The starting design was a 116-residue nanobody aimed at a bacterial DUF5675 domain-containing protein.

Target: MKRYVNIFRTKRSDHGTEGILSVGNFSCFTLELPWKDNQPNISCIPEGTYPVSIRISPKYNKVYHVSNVEGRKHILIHSGNLAGNVSKGLKTHVQGCILLGKYRGILVNQKAVLYSRPTVSAFMLFLDFEPFELIIHEAF

Starting nanobody: EVQLVESGGGQVETGGSLRLSCQASGSTRKLITEAWFRQRPGKEREFVATIQRPDGYPTYGSSVKGRFTISRDNAKSTVYLQMNSLKPEDTAVYYCYAKRGKKHSWGQGTQVTVSS

Predicted starting complex, target first:
């Protein structure tokens, strides 16, 4: 059975692209970089539908990897809190990856997602580490 | 392109119920994701509910879980939002959303007003 996971992007600012992840009865908040024309290392990825599967990463061990993103490599769904616009001096924990969190909050005067590591673990367990199709929606 | 038309909005007292409809027309084959969002006065658009094909699993925003139900009638190309136990804070313009491939569509919105 093919499973679809949705991310509805709802707000953009220099603090990042805020969204909501949903699949079945699971949901959480997302945070990605601002949109910068899909430029590597500084932009979130384009809206679209992408295959996602587990990879083994030295840093994250089991981690979901988003494939088939034009012009991009190593896009992961992983733990972290911040995805700010570096060109304006804001901090980021990602170079294009998707962060999950249970709560939205403020860290270092930036919008953030919180409780990220347990949220990523809960998400992966909810899907039983099975592959899925990710649908990213520009829901502004 | 898919065109979406909401209906069923109106005024209702606290505790009442309404059923919103979103009828899709145009190229509706292989719609994968359908959703409801709402926008309260002076607030940003917020997620209400989504329903997914093929398994039909719904997801709800925390403020409406247990009170609202999203459903789909494929024969009529219509998505419904059954809203029960309505509260004044549910007052908003409700928007239907649908995605097909790389394209998405929004409806025009339907006003729901819940009086105290």
């Amino acid at each position: 059975m093919k499973r679809y996971v949705n991310i509805f992007r709802t707000k953009r600012s220099d603090h990042g692209t805020e969204g909501i992840l949903s699949v079945g009865n699971f949901s959480c908040f997302t945070l990605e970089l601002p949109w910068k024309d899909n430029q590597p290392n500084i932009s979130c990825i384009p809206e679209g539908t992408y295959p996602v599967s587990i990879r083994i990463s030295p840093k994250y061990n089991k981690v979901y990897h988003v494939s088939n993103v034009e012009g991009r490599k190593h896009i992961l769904i992983h733990s972290g809190n911040l995805a700010g616009n570096v060109s304006k001096g804001l901090k980021t924990h990602v170079q294009g990856c998707i962060l999950l969190g249970k709560y939205r909050g403020i860290l270092v005067n930036q919008k953030a997602v919180l409780y990220s590591r347990p949220t990523v673990s809960a998400f992966m367990l909810f899907l039983d580490f099975e592959p899925f199709e990710l649908i990213i929606h520009e829901a502004f | 392109e898919v065109q979406l038309v909401e209906s069923g909005g109106g005024q209702v007292e606290t505790g009442g119920s309404l059923r919103l409809s979103c009828q899709a027309s145009g190229s509706t084959r292989k719609l994968i994701t359908e959703a409801w969002f709402r926008q309260r006065p002076g607030k940003e658009r917020e997620f209400v509910a989504t329903i997914q094909r093929p398994d039909g699993y719904p997801t709800y925003g925390s403020s409406v879980k247990g009170r609202f139900t999203i459903s789909r009638d494929n024969a009529k190309s219509t998505v419904y939002l059954q809203m029960n136990s309505l509260k004044p804070e549910d007052t908003a313009v409700y928007y239907c959303y649908a995605k097909r491939g790389k394209k998405h569509s929004w409806g025009q919105g339907t006003q729901v007003t819940v009086s105290s």

The nanobody sat across the target's strands, using its framework as well as its three CDR loops. Its T33, A35, F37, F47, T50 and Y97 gathered around the target's F8. CDR2 reached the target's Y4, N6 and G24, while CDR3 lay along the stretch around H137. Numbering is sequential along each chain, with no antibody scheme applied. All structures and binding effects here are computed estimates that only experiments could confirm.

## Design 1: position 33

The predicted binding call for T to Q at position 33 was a large loss. In CDR1, the threonine had hydrogen-bonded to the target's N6 and rested against F8 and H137. With glutamine, no reliable bound pose emerged, perhaps because the longer side chain did not fit between those residues.

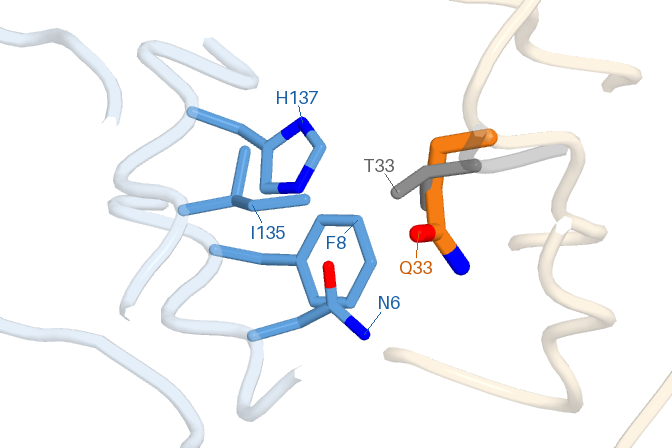
T to Q at position 33, with the old side chain in gray, the new one in orange and the target's N6, F8, I135 and H137 in blue. The close-ups each come from a single predicted structure, whose polar contacts are dashed; the text follows the consensus of the predictions, so the two can differ.

## Design 2: positions 55 and 97

With D to F at position 55 and Y to D at position 97, the binder was predicted to bind much less avidly. Its D55 had made no lasting contact, but Y97 had touched the target's F8 and hydrogen-bonded to H137. The variant could not be placed with confidence. Putting a charge where a ring had met F8 was the likelier cause.

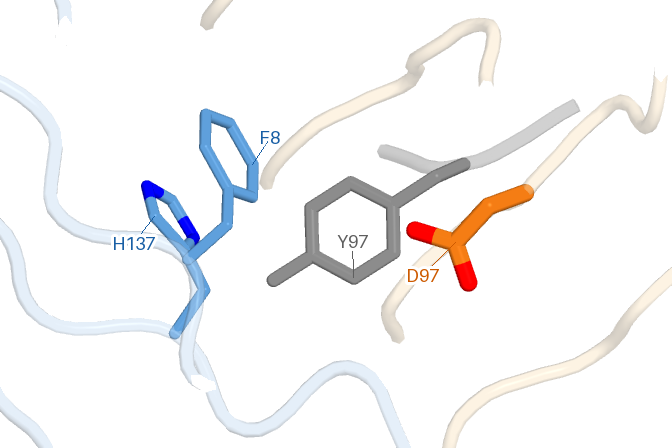
Y to D at position 97, beside the target's F8 and H137.

## Design 3: positions 33 and 57

Given T to Y at position 33 and Y to H at position 57, the variant was expected to fall far short of the parent sequence. The swaps put a bulky ring near the target's F8 and shrank the one that had leaned on its G24. No dependable pose resulted, and either swap could have been responsible.

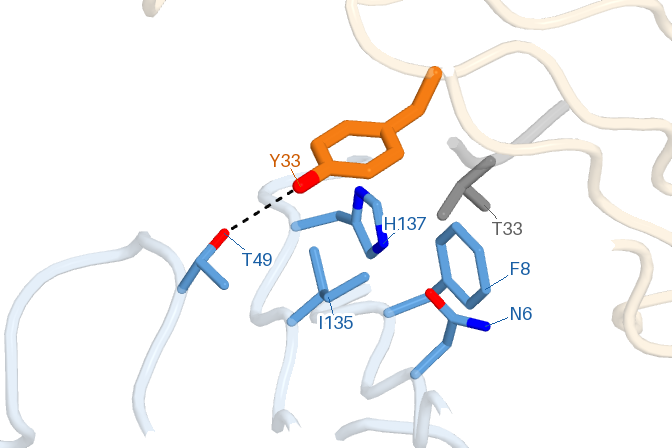
T to Y at position 33, near the target's N6, F8, I135 and H137.

## Design 4: positions 58 and 104

For P to L at position 58 and H to Y at position 104, the computed result was tighter binding. Leucine, like proline, only grazed the target's G24. In CDR3, histidine had touched the target's E138, and tyrosine also covered A139, suggesting that the larger ring helped, though it was not tested alone.

Elsewhere, the binder's E44 gained a salt bridge to the target's R104, and its D55 a hydrogen bond to Y4, while its T33 lost the bond to N6. This design became the parent sequence.

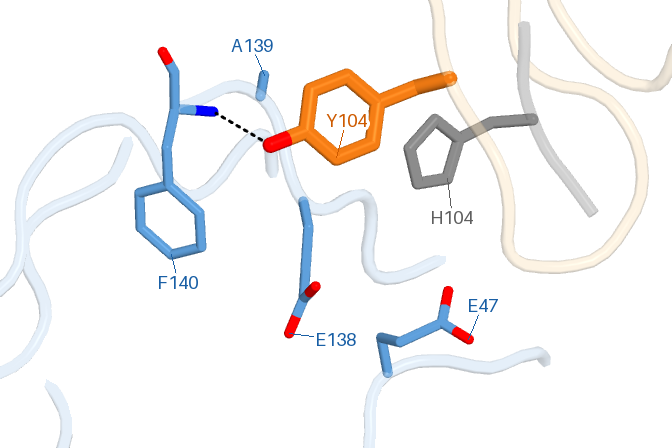
H to Y at position 104, beside the target's E138, A139 and F140.

## Design 5: positions 55 and 104

D to Q at position 55 with Y to H at position 104 came out as a large predicted loss. Residue 55 left the target's Y4 for M1. Histidine hydrogen-bonded to the backbone of the target's E138 but lacked tyrosine's packing against E138 and A139. The binder's E44 also lost its new salt bridge, so the change spread beyond the swapped sites.

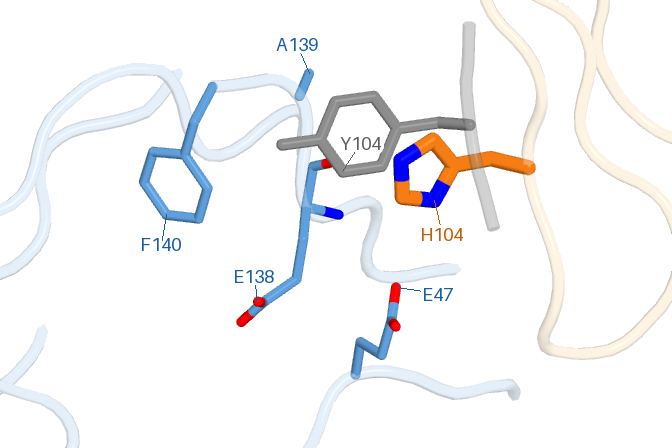
Y to H at position 104, beside the target's E138, A139 and F140.

## Design 6: positions 33 and 104

With T to Y at position 33 and Y to W at position 104, the binder was modelled as binding far less avidly. Larger side chains replaced those lying against the target's F8 and H137 and its E138 and A139, and no convincing pose was found. Crowding was a plausible reason, though at which site remained unclear.

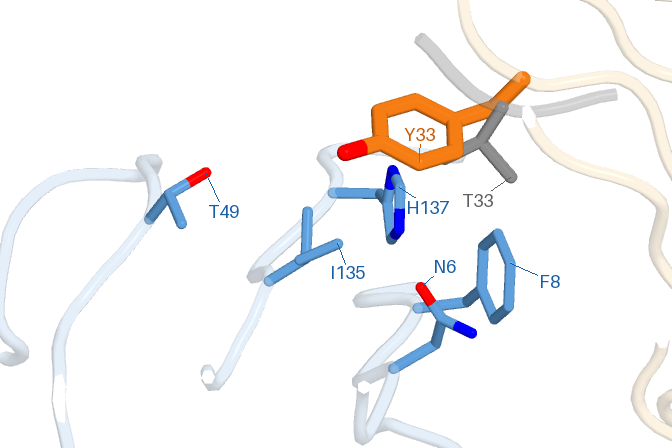
T to Y at position 33, near the target's N6, F8, I135 and H137.

## Design 7: positions 57 and 97

Given Y to Q at position 57 and Y to N at position 97, binding was expected to drop well below that of the parent sequence. The binder's Y57 had hydrogen-bonded to the target's R3 and lain against Y4. Its Y97 had touched F8 and A139 and bonded to the E138 backbone. The variant had no trustworthy pose. Amides can form hydrogen bonds, but probably could not replace the rings' broad surfaces.

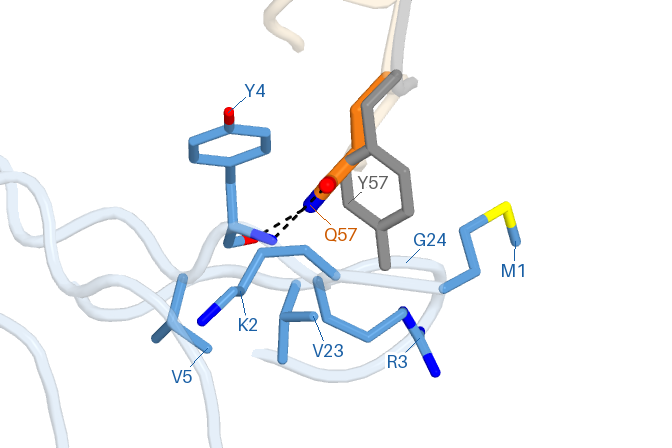
Y to Q at position 57, near the target's R3, Y4 and G24.

## Design 8: positions 102 and 104

The computed effect of K to R at position 102 and Y to K at position 104 was much weaker binding. The binder's K102 had rested on the target's E47, whereas arginine found no stable partner. Lysine at 104 bonded to the backbone of the target's E138 but gave up the ring's packing. A positive charge near these glutamates seemed a poor substitute for a close fit.

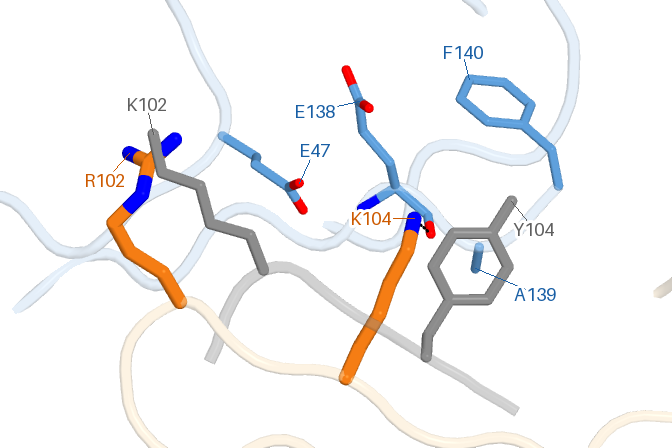
Y to K at position 104 and K to R at position 102, near the target's E47, E138 and A139.

## Design 9: positions 33 and 101

The prediction for T to D at position 33 and G to I at position 101 was a large loss. Aspartate still touched the target's H137 but no longer F8, whose nonpolar ring would be a poor neighbour for a charge. Glycine had brushed the target's E47, and isoleucine made no consistent contact. The binder's adjacent K102 also came away from E47.

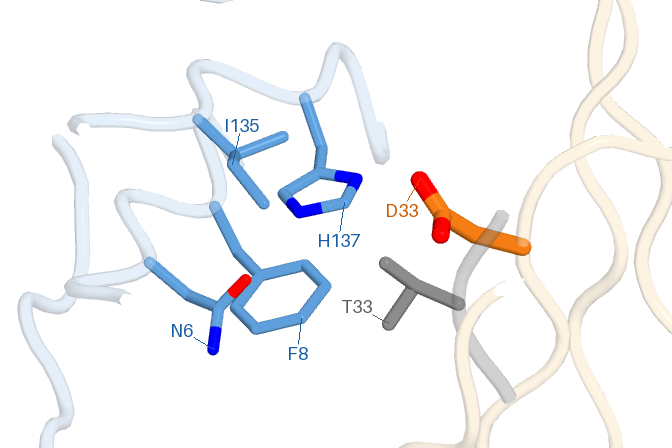
T to D at position 33, near the target's N6, F8 and H137.

## Design 10: positions 52 and 55

With Q to L at position 52 and D to Q at position 55, the binder was predicted to bind far more avidly. In CDR2, Q52 had touched the target's Y4 and hydrogen-bonded to N6. Leucine gave up that bond but nestled against Y4, N6 and I135. Residue 55, previously bonded to Y4, now only skimmed it, and the binder's K99 gained a hydrogen bond to the target's H137.

A nonpolar side chain between a tyrosine and an isoleucine was the likeliest explanation, although neither swap was tested alone. Both were carried forward in the new parent sequence.

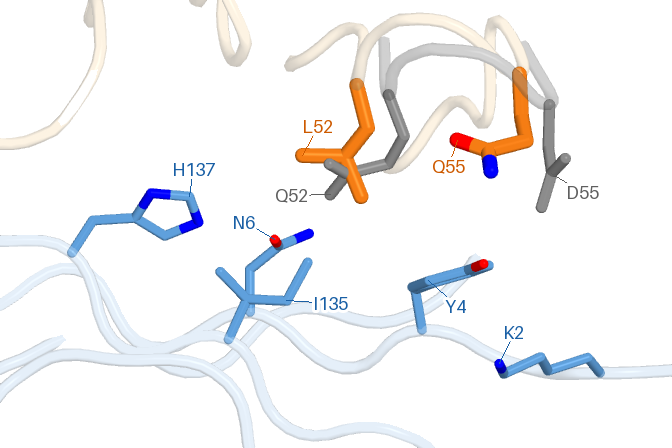
Q to L at position 52 and D to Q at position 55, beside the target's Y4, N6 and I135.

## Design 11: positions 52 and 104

Given L to W at position 52 and Y to F at position 104, the variant was expected to bind less well than the parent sequence. Tryptophan still met the target's Y4 and I135 but not N6. Phenylalanine kept the packing on the target's E138 and A139 but lost a hydrogen bond that tyrosine had been making to the F140 backbone. Either change could have mattered.

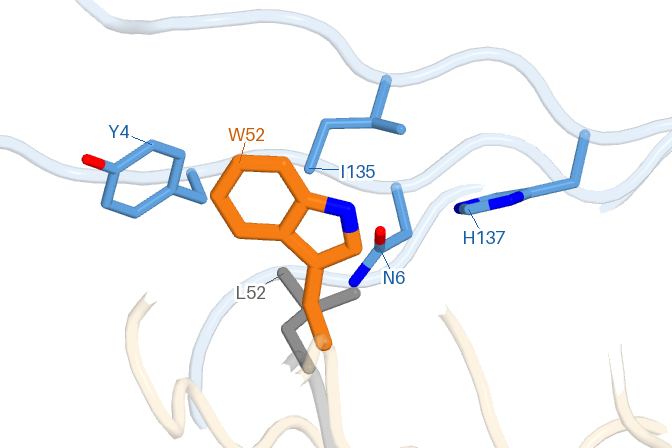
L to W at position 52, beside the target's Y4, N6 and I135.

## Design 12: position 104

For Y to K at position 104 alone, computed binding was far weaker. The tyrosine had lain on the target's E138 and A139 and bonded to the F140 backbone, and with lysine the pose became uncertain. This single swap showed that the position mattered to the prediction, probably through packing that a flexible, charged chain could not supply.

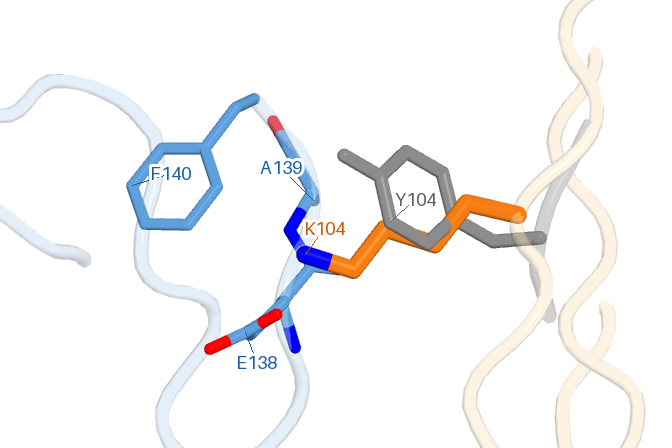
Y to K at position 104, laid onto the earlier design's pose, near the target's E138, A139 and F140.

## Design 13: position 99

The predicted call for K to R at position 99 was a gain. Lysine had formed a salt bridge with the target's E47, besides touching and hydrogen-bonding to H137. Arginine kept the H137 interactions but dropped the salt bridge, so the contacts alone did not explain the result. Its flat guanidinium group may have suited the histidine better. This became the parent sequence.

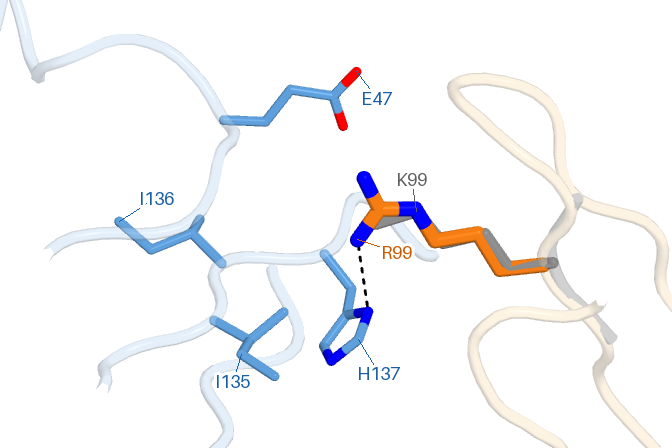
K to R at position 99, near the target's E47 and H137.

## Design 14: positions 35 and 104

With A to G at position 35 and Y to H at position 104, the binder was expected to bind much less avidly. Its A35 had only lightly touched the target's F8, while Y104 had engaged E138, A139 and F140. No reliable pose remained. Losing the tyrosine probably contributed, and glycine may also have loosened the binder's backbone.

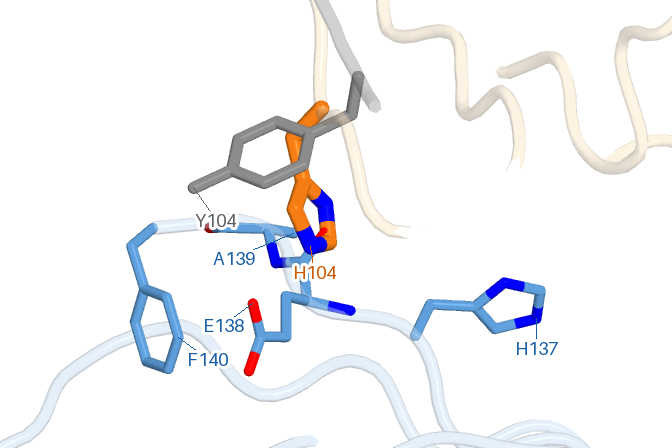
Y to H at position 104, laid onto the earlier design's pose, near the target's E138, A139 and F140.

## Design 15: positions 35 and 59

Given A to G at position 35 and T to L at position 59, predicted binding fell far short of the parent sequence. The binder's T59 had hydrogen-bonded to the target's S22 and fitted against S22, V23 and G24. Leucine is larger and has no hydroxyl for that bond. The variant could not be confidently placed, though the glycine may have shared the blame.

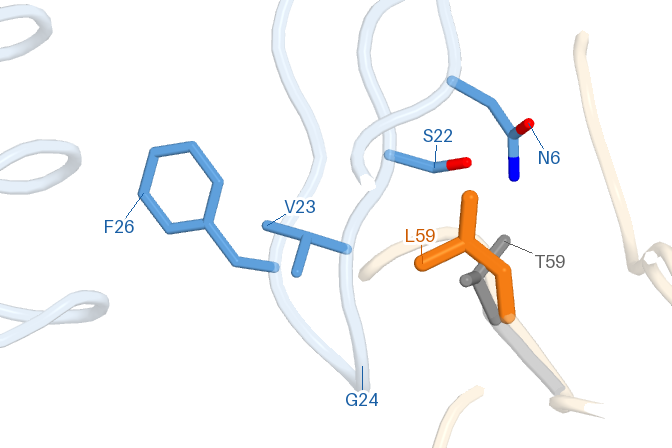
T to L at position 59, laid onto the earlier design's pose, near the target's S22, V23 and G24.

## Design 16: positions 97 and 104

Y to K at position 97 and Y to R at position 104 gave much weaker computed binding. The tyrosines had both packed on the target's A139 and bonded to nearby backbone, and Y97 had also touched F8. Long, positive side chains yielded no credible pose, again suggesting that this stretch preferred rings despite its glutamate.

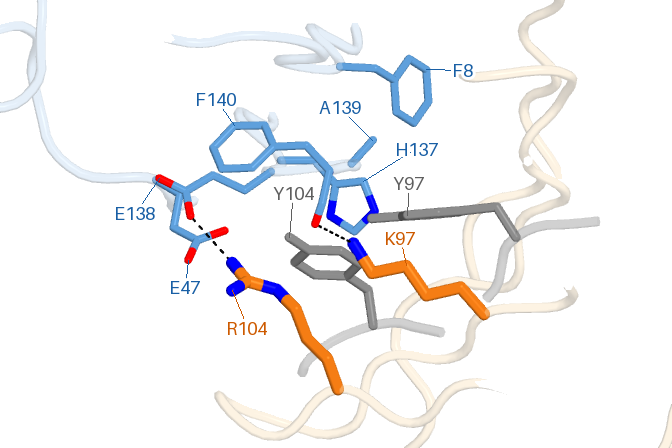
Y to R at position 104 and Y to K at position 97, near the target's F8, E138, A139 and F140.

## Design 17: positions 33 and 97

For T to L at position 33 and Y to F at position 97, the predicted call was a loss. Leucine kept threonine's contacts with the target's F8 and H137. Phenylalanine still touched F8 and A139 but, lacking a hydroxyl, lost the bond to the E138 backbone. The binder's Y104 also slipped off the target's A139 and F140. Preserved packing at the swapped sites may have limited the damage.

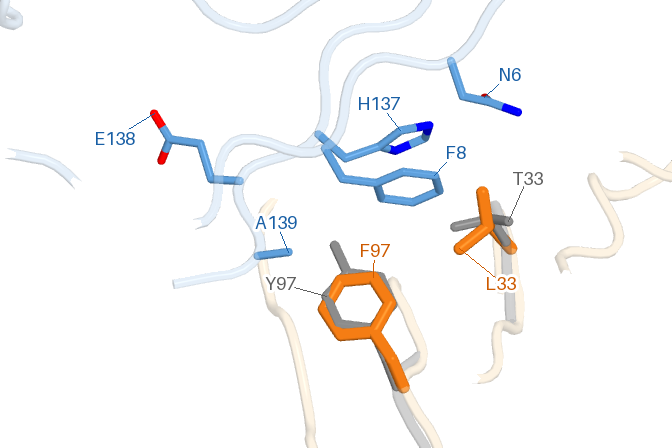
Y to F at position 97 and T to L at position 33, near the target's F8, H137, E138 and A139.

## Design 18: positions 32 and 99

With I to L at position 32 and R to N at position 99, the binder was predicted to bind far less avidly. Residue 32 lost a marginal contact with the target's H137. Arginine had packed on and bonded to that histidine, but asparagine merely grazed H137 and E138, probably because it was too short. The binder's Y104 also lost its bond to the target's F140.

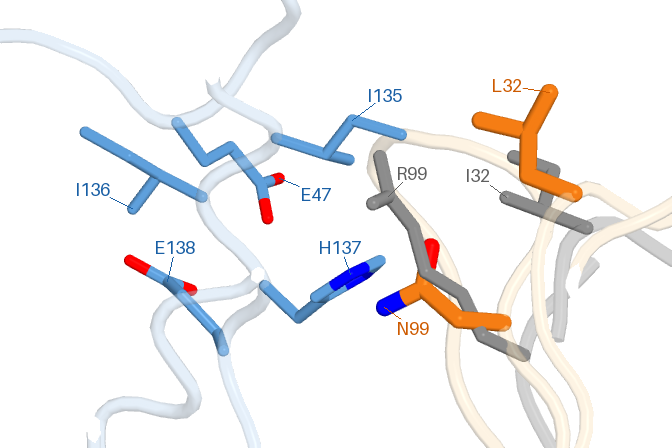
R to N at position 99 and I to L at position 32, near the target's H137 and E138.

## What the target wants

The best was design 13, predicted to bind far better than the start, with a confidently modelled interface. It carried Q to L at position 52, D to Q at position 55, P to L at position 58, K to R at position 99 and H to Y at position 104.

Final nanobody: EVQLVESGGGQVETGGSLRLSCQASGSTRKLITEAWFRQRPGKEREFVATILRPQGYLTYGSSVKGRFTISRDNAKSTVYLQMNSLKPEDTAVYYCYARRGKKYSWGQGTQVTVSS

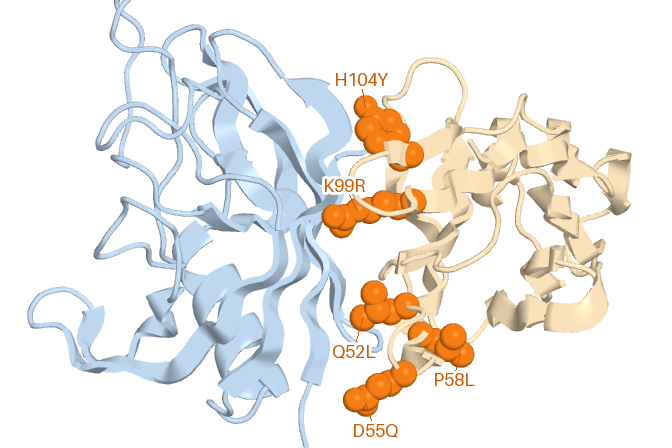
The whole final complex, with the target in pale blue, the binder in pale orange and the side chains that differ from the start as orange spheres.

The predictions favored surrounding the target's F8 with the binder's aromatic F37, F47 and Y97 and its small T33 and T50. Along the target's E138 to F140, they favored tyrosines at binder positions 97 and 104, offering both a ring for packing and a hydroxyl for backbone bonds. At 99, arginine was preferred against the target's H137.

On the CDR2 side, the favored arrangement put leucine at 52 between the target's Y4 and I135, with the binder's Q55 and Y57 also on Y4 and its T59 bonded to S22. The binder's E44, never varied, paired with the target's K11 and R104.

Many swaps came in pairs, which limits individual verdicts. Still, the predictions argued against larger or charged residues at binder position 33, against replacing either CDR3 tyrosine, especially with a charged side chain, and against shortening residue 99.